Q: How does an antibody grip a surface where aromatic and aliphatic side chains lie among hydroxyls, amides and acids? That is the problem posed by this site on a chitin-binding type-2 domain-containing protein from Eumalacostraca.

The target sequence is: MDRSAYYADTDNDCQIFHVCLPIEDDAGQIVETAHFSFICGNQTIFDQSTLTCNDEENALPCDEAKNFYDVINAEFGVLPEQ

The starting antibody Fv is: VH: DVQLQESGPSLVKPSQTLSLTCSVTGDFSFFIIPSWIRKFPGNRLEYMGYVDLFDMTYYNPSLKSRISITRDTSKNQYYLDLNSVTTEDTATYYCANGNGFYWGQGTLVTVSA VL: DIVLTQSPATLSVTPGNSVSLSCRASQSIDYYLHWYQQKSHESPRLLIKYAKYRHSGIPSRFRGRGRGTRFRLSINSVETEDFGMYFCQQSERSPRTFGGGTKLEIK

The predicted pose of the binder on its target:
Amino acid sequence: MDRSAYYADTDNDCQIFHVCLPIEDDAGQIVETAHFSFICGNQTIFDQSTLTCNDEENALPCDEAKNFYDVINAEFGVLPEQ
Amino acid sequence: DVQLQESGPSLVKPSQTLSLTCSVTGDFSFFIIPSWIRKFPGNRLEYMGYVDLFDMTYYNPSLKSRISITRDTSKNQYYLDLNSVTTEDTATYYCANGNGFYWGQGTLVTVSA
Amino acid sequence: DIVLTQSPATLSVTPGNSVSLSCRASQSIDYYLHWYQQKSHESPRLLIKYAKYRHSGIPSRFRGRGRGTRFRLSINSVETEDFGMYFCQQSERSPRTFGGGTKLEIK
């Protein structure tokens, strides 16, 4: 299970993105989910398909970001093998 | 308008640690999934690993405990340490970001006595 | 590890003609297959992500298709700038792996 999830904020024209991190107790149970918000700088937007802040002309259009939420987040967060 | 640049020695002796730096210029938040990838002579590519925003590391099992990927967000840099190198570690090393889709220019590291 | 087998190893083509490059996975990778181009002394350049989505700035003559274990990259009307190496890469399972490459060269 991916531990972190990344989401372009389409309500803010993808100028902000969010990262959700599940927090576990000693027994491995999720007790809360931490939310972090970040602003893309210098007139860039968050490209959901590459997880980058990029110039709008070179980035995934913001109205297409939601199509990549599941694809991208299923790909990350694979824990290292012990 | 983000750029990645590898830096470090071009020659390393066997049994030493290969240490490289990736410098990221442009948007600071681009620093989400810093990765290292290498290309061996003969065009074989190997994805070495990455570190996430929370410093969790995901290494190729072929490199096991020899590899360490770390970052310093205050400097917009991240680092590769590969321990106990042999001549088989001779390769062009690339830093990458953006889910591994954006690559630096690469730096050739030769491991030779 | 998931093995990606690219064929052919070398493909000779006259500019203006069209080609198709193959990448086969040892087990299903759904659509988590990406294509890169690498010219001599350059870093790899992303062409196609997630089997079929052209990356920003990539000409429409590049088209990807496939799902599961069989993938193709088509280049319609090859231009002189297209010669070089082409790699497929999967991101479905750790570790991420690359194919051995196809060299596209002038006939």

A: It has to cover the nonpolar patches while finding partners for the polar groups it buries. Every structure and outcome here is computed, and none comes from a binding measurement. HC and LC mark the binder's heavy and light chains, and residues without a chain label belong to the target. Numbering is sequential along each chain, not by an antibody scheme. Each design is built on and compared with the best so far, called the reference.

Q: What happens with HC N99R in CDR-H3 and LC Y32F in CDR-L1?

A: The design ranks worse than the start. In the reference, HC N99 makes a backbone hydrogen bond with target T50, bonds to E75 and rests on F76. LC Y32 lies against V71 and E75 and hydrogen-bonds to the V71 backbone. A longer side chain and a missing hydroxyl could each disturb this network, but the variant has no reliable pose to check.

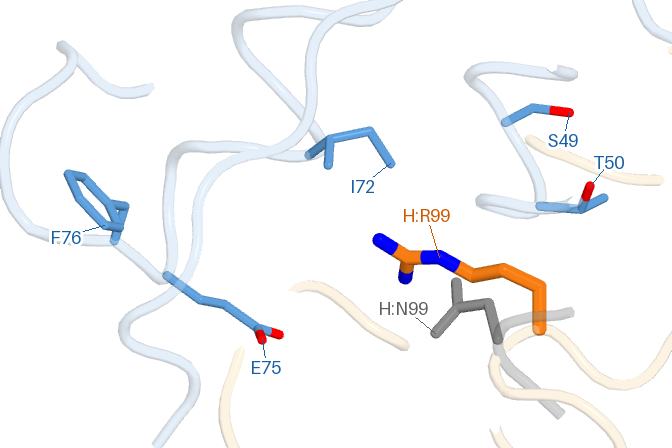
HC N99R is shown near target T50, E75 and F76, with the old side chain gray, the new one orange and target residues blue. Each close-up shows one of several predicted models, with close polar atoms joined by dashes; only those that persist from model to model count as bonds in the text.

Q: And LC H34N in CDR-L1 with LC S91H in CDR-L3?

A: The pair scores below the reference. LC S91 hydrogen-bonds to target E75, which LC H34 only grazes. Histidine may be too bulky to replace a small hydroxyl there, though the new contacts are uncertain and neither substitution is isolated.

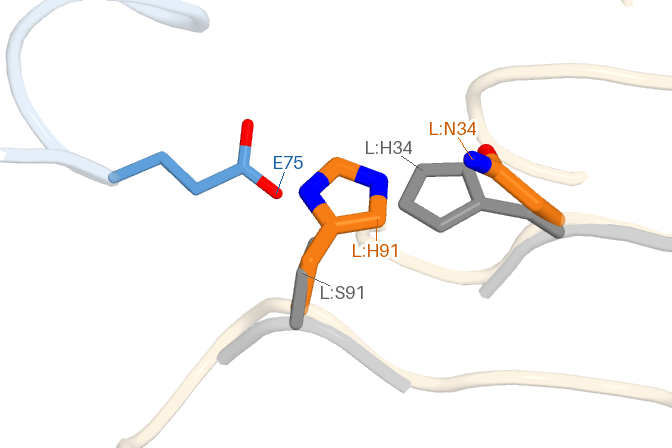
LC S91H and LC H34N are overlaid on the earlier pose beside target E75.

Q: What about LC Y50N, in CDR-L2?

A: It is predicted to weaken binding. The tyrosine covers F68, V71 and I72 in the target's helical region and hydrogen-bonds to E75. Asparagine cannot be placed with confidence, but its short amide probably cannot cover that nonpolar patch.

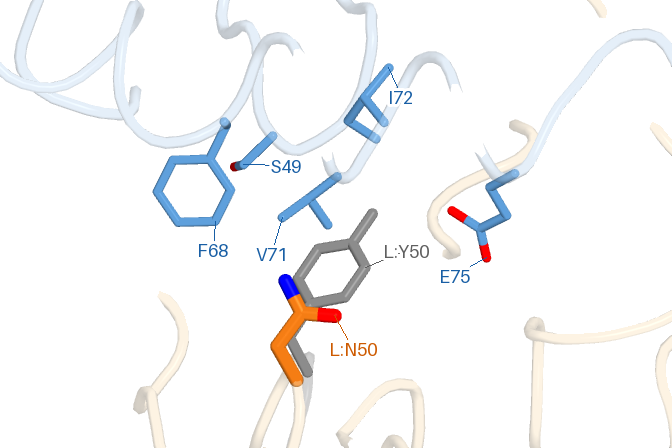
LC Y50N is overlaid on the earlier pose near target F68, V71, I72 and E75.

Q: How does HC L53I, in CDR-H2, fare?

A: It is predicted to be neutral and is not kept. Leucine contacts target Y6, whereas isoleucine contacts F38. Exchanging one aromatic neighbor for another appears to be a roughly even trade.

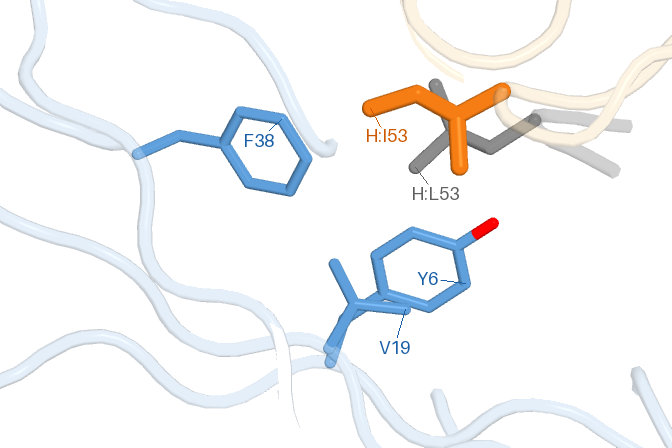
HC L53I is shown with target Y6, V19 and F38.

Q: What of HC D52T in CDR-H2 with LC Y50D?

A: This design is predicted to bind worse. HC D52 only brushes target Y6, while LC Y50D replaces the ring on F68, V71 and I72 with a charge that is costly to bury. That is a plausible cause, but the pose is unresolved and the HC substitution may contribute.

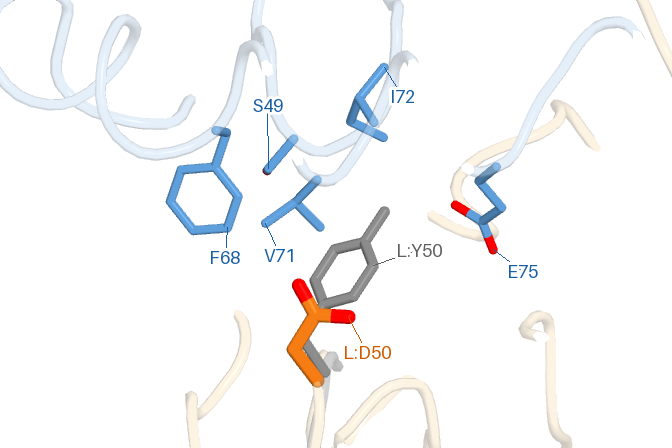
LC Y50D is overlaid on the earlier pose near target F68, V71, I72 and E75.

Q: And HC Y50Q in CDR-H2 with HC F101L in CDR-H3?

A: They rank worse, so the start remains the reference. HC Y50 lightly touches target F76 and G77, and HC F101 sits against T50. Losing these rings may loosen packing at the interface or within the antibody. Without a dependable pose, the contacts cannot say which.

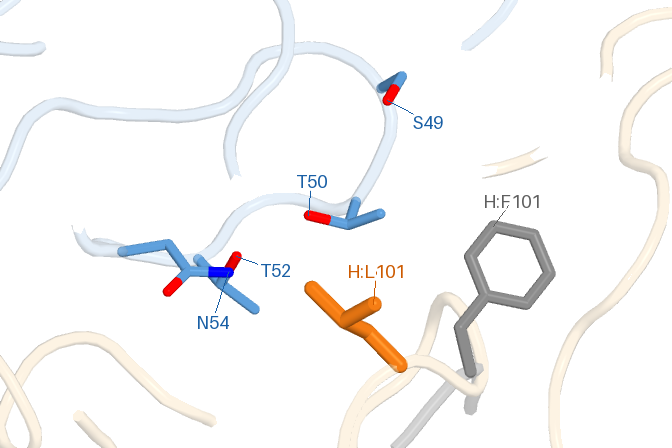
HC F101L is overlaid on the earlier pose near target S49, T50, T52 and N54.

Q: What does HC G98F do in CDR-H3?

A: It is predicted to strengthen binding, and this design becomes the reference. Glycine scarcely reaches target T50, L51 and T52. Phenylalanine packs against L51 and F76, apparently filling a nonpolar space between a strand and a helix.

The surroundings shift too. HC F30 gains a backbone hydrogen bond with target C53, HC F31 meets T52, and HC I33 meets Y6. Gone are the hydrogen bonds from HC N99 to the T50 backbone and from LC Y32 to the V71 backbone, along with the contact between LC K49 and target S49.

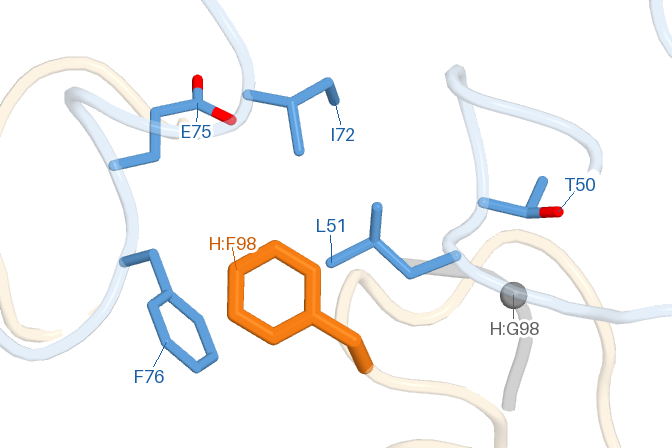
HC G98F is shown near target L51 and F76, with the old binder laid onto the new pose.

Q: What about LC Y50I?

A: It scores far below the new reference, in which the tyrosine lies on target F68 and V71. Isoleucine is nonpolar but shorter and branched, and yields no trustworthy pose. Hydrophobicity alone seems insufficient here.

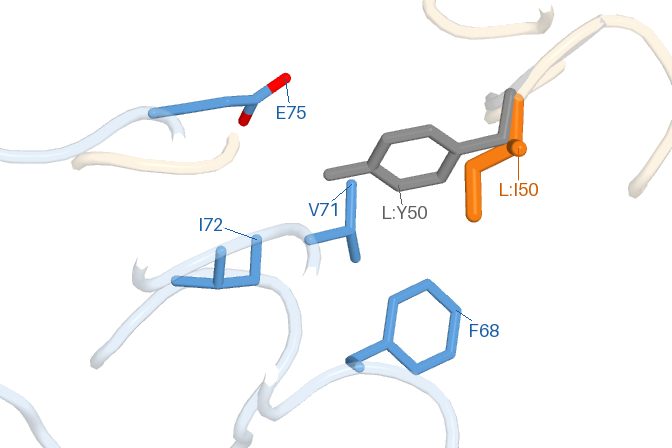
LC Y50I is overlaid on the earlier pose near target F68 and V71.

Q: And HC Y50T with LC S91P?

A: The design ranks far worse. In the reference, HC Y50 now rests on target F76 and hydrogen-bonds to the G77 backbone, while LC S91 bonds to E75. Threonine lacks tyrosine's reach, and proline removes a hydroxyl and constrains the loop. Either could be responsible, and the resulting arrangement is uncertain.

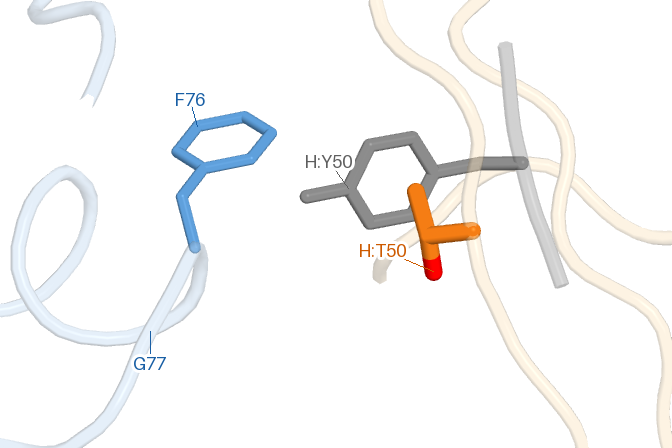
HC Y50T is shown with target F76 and G77.

Q: How does LC Y50M compare?

A: It is predicted to be strongly deleterious. The ring against target F68 and V71 is gone, and no clear pose emerges. Since asparagine, isoleucine and flexible methionine all fall short, this position probably depends on tyrosine's broad ring, its hydroxyl, or both.

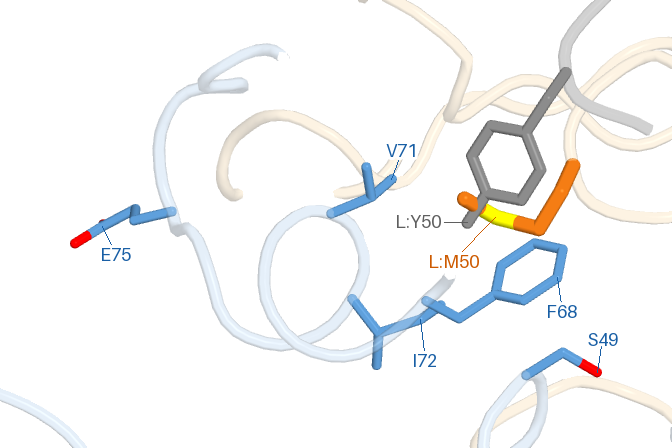
LC Y50M is shown with target F68, V71, I72 and E75.

Q: What happens with HC F28K, in CDR-H1?

A: It scores below the reference. Phenylalanine only skims target T44, C53 and D55, whereas lysine lies against D55 and forms a salt bridge with it. The contacts do not explain the result, although exposed salt bridges often repay little of the cost of shedding water.

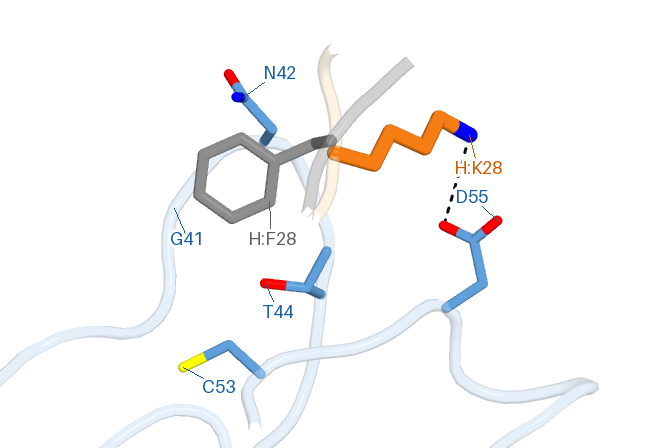
HC F28K is shown with target T44, C53 and D55.

Q: And HC N97H with HC F98L, both in CDR-H3?

A: This design is predicted to bind far worse. HC N97 hydrogen-bonds to the backbone of target T50, and HC F98 presses on L51 and F76. Histidine may spoil the bond and leucine may underfill the space, but the variant has no settled pose and the effects cannot be separated.

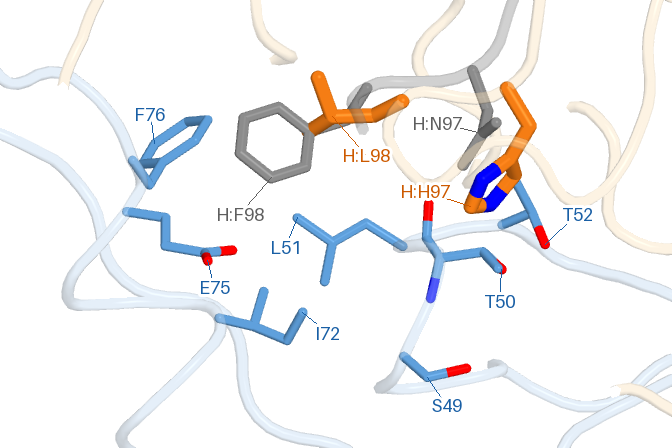
HC F98L and HC N97H are overlaid on the earlier pose near target T50, L51 and F76.

Q: What does HC Y50F do?

A: It is predicted to weaken binding. The ring still meets target F76, but the hydrogen bond to the G77 backbone disappears with the hydroxyl. HC F30 also loses its backbone bond with C53, and HC I32 its packing against F17 and F46. The hydroxyl may help hold the whole heavy chain in position.

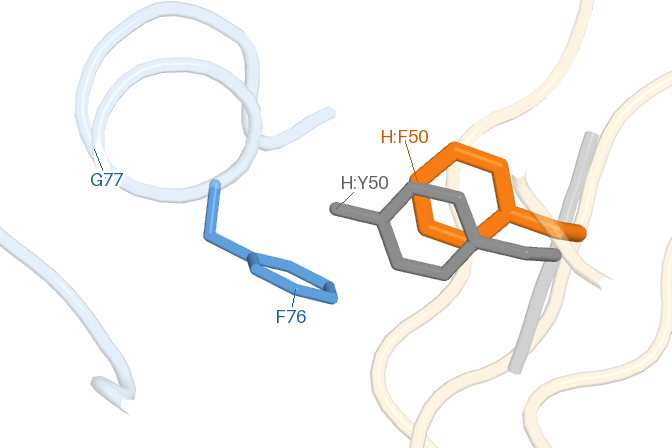
HC Y50F is shown with target F76 and G77.

Q: What about HC F31I, in CDR-H1?

A: It ranks better and is carried forward. Phenylalanine leans on target T52, while isoleucine has only faint contact with L51 and T52. The neighboring HC I32, however, trades its T52 contact for a backbone hydrogen bond with L51, so the smaller residue may let the loop settle against the target strand. In the framework, HC D1 gains contact with N58 but also nears the like-charged D55.

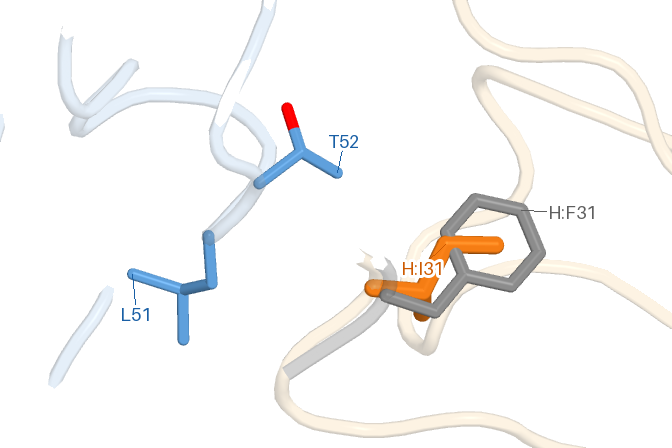
HC F31I is shown with target L51 and T52.

Q: How does LC Y32S fare alongside LC R96D in CDR-L3?

A: The pair scores far below the reference. LC Y32 covers target V71 and E75, and LC R96 forms a salt bridge with E75. Serine removes the ring, and aspartate would set one acid against another. Both are plausible costs, though no reliable pose supports either.

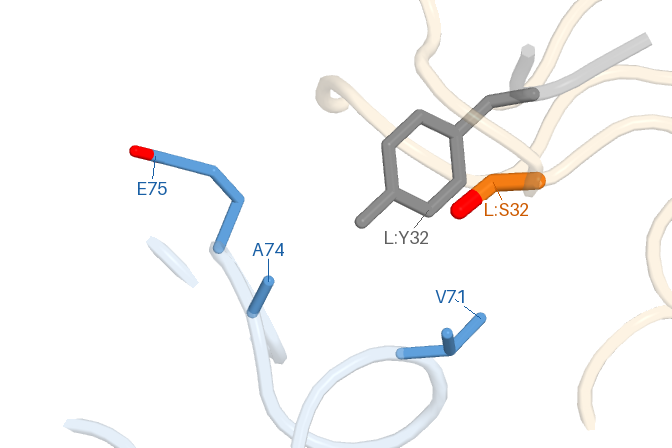
LC Y32S is shown with target V71, A74 and E75.

Q: And LC Y31D, in CDR-L1?

A: It ranks about the same, and the reference stays. Tyrosine touches target V71, whereas aspartate has no lasting target contact. HC D1 also loses its close approach to D55. Either this ring contributes little, or reduced repulsion offsets its loss.

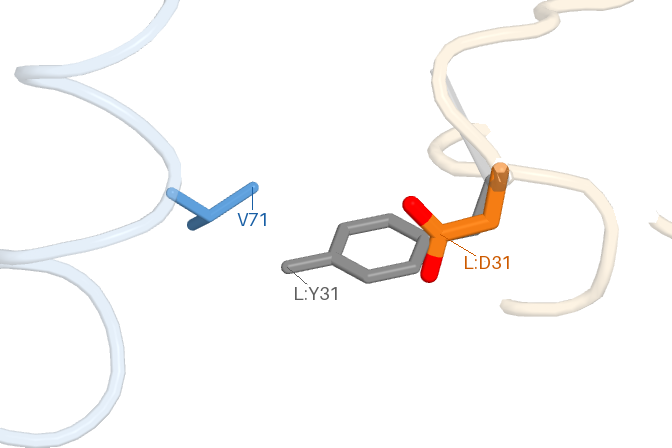
LC Y31D is shown with target V71.

Q: What of HC D52E together with LC S94R in CDR-L3?

A: The pair is predicted to be beneficial and is kept. HC D52 hardly reaches target S4 and Y6, but glutamate, one methylene longer, hydrogen-bonds to both. LC S94 grazes G77, and its replacement only grazes E75 and F76. Elsewhere HC F54 gains contact with F38, HC M56 meets L21, and the charge of HC D1 no longer sits close to D55. The new hydrogen bonds are a plausible explanation, but neither substitution is tested alone.

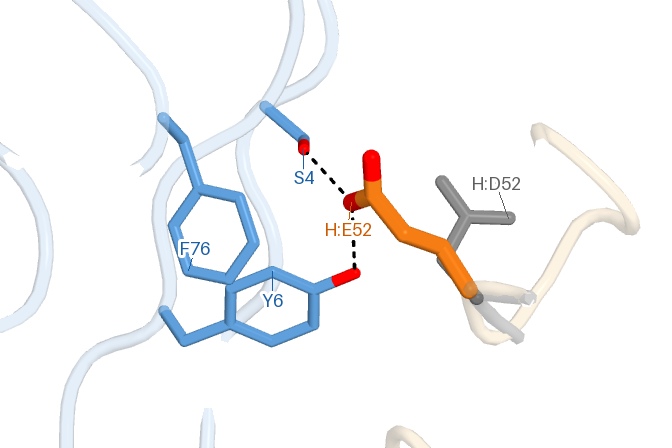
HC D52E is shown with target S4, Y6 and F76.

Q: Which design is best overall?

A: The one carrying HC F31I, HC D52E, HC G98F and LC S94R. It ranks far better than the start, and its interface is predicted with moderate confidence.

Its sequence is: VH: DVQLQESGPSLVKPSQTLSLTCSVTGDFSFIIIPSWIRKFPGNRLEYMGYVELFDMTYYNPSLKSRISITRDTSKNQYYLDLNSVTTEDTATYYCANFNGFYWGQGTLVTVSA VL: DIVLTQSPATLSVTPGNSVSLSCRASQSIDYYLHWYQQKSHESPRLLIKYAKYRHSGIPSRFRGRGRGTRFRLSINSVETEDFGMYFCQQSERRPRTFGGGTKLEIK

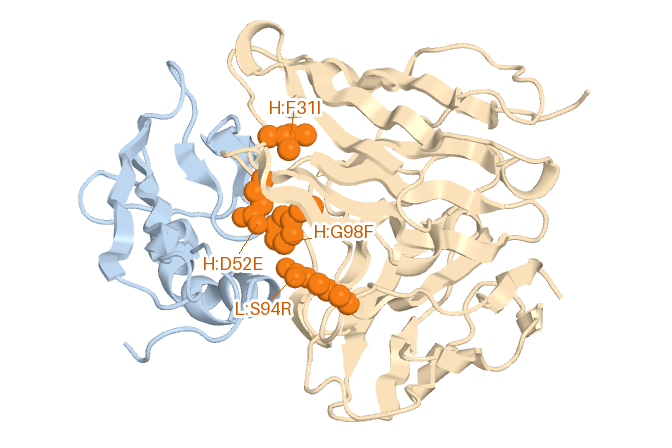
The final complex is shown with the target pale blue, the binder pale orange and the side chains that differ from the start as orange spheres.

Q: What does this target want from a binder?

A: The predictions favor a well-filled nonpolar center. An aromatic HC F98 meets target L51 and F76, an aliphatic HC I32 meets Y6, F17, F46 and L51, and HC F54 covers L21, F36 and F38. Isoleucine is preferred to phenylalanine at HC 31, where the adjoining backbone pairs with target L51 and C53. Tyrosine is favored at LC 50, beside V71, and at HC 50, beside F76, where even phenylalanine ranks worse.

Around that center, they favor polar partners of suitable length and charge: LC S91 and LC R96 for target E75, HC N97 for the T50 backbone, and HC E52 for S4 and Y6. These preferences, like that for the LC Y32 ring, rest on paired substitutions and are less certain. HC 53 and LC 31 tolerate the replacements tried. The predictions argue against replacing either tyrosine at position 50, shrinking HC F98, crowding target E75 or facing it with an acid, and giving up HC F28 for a salt bridge.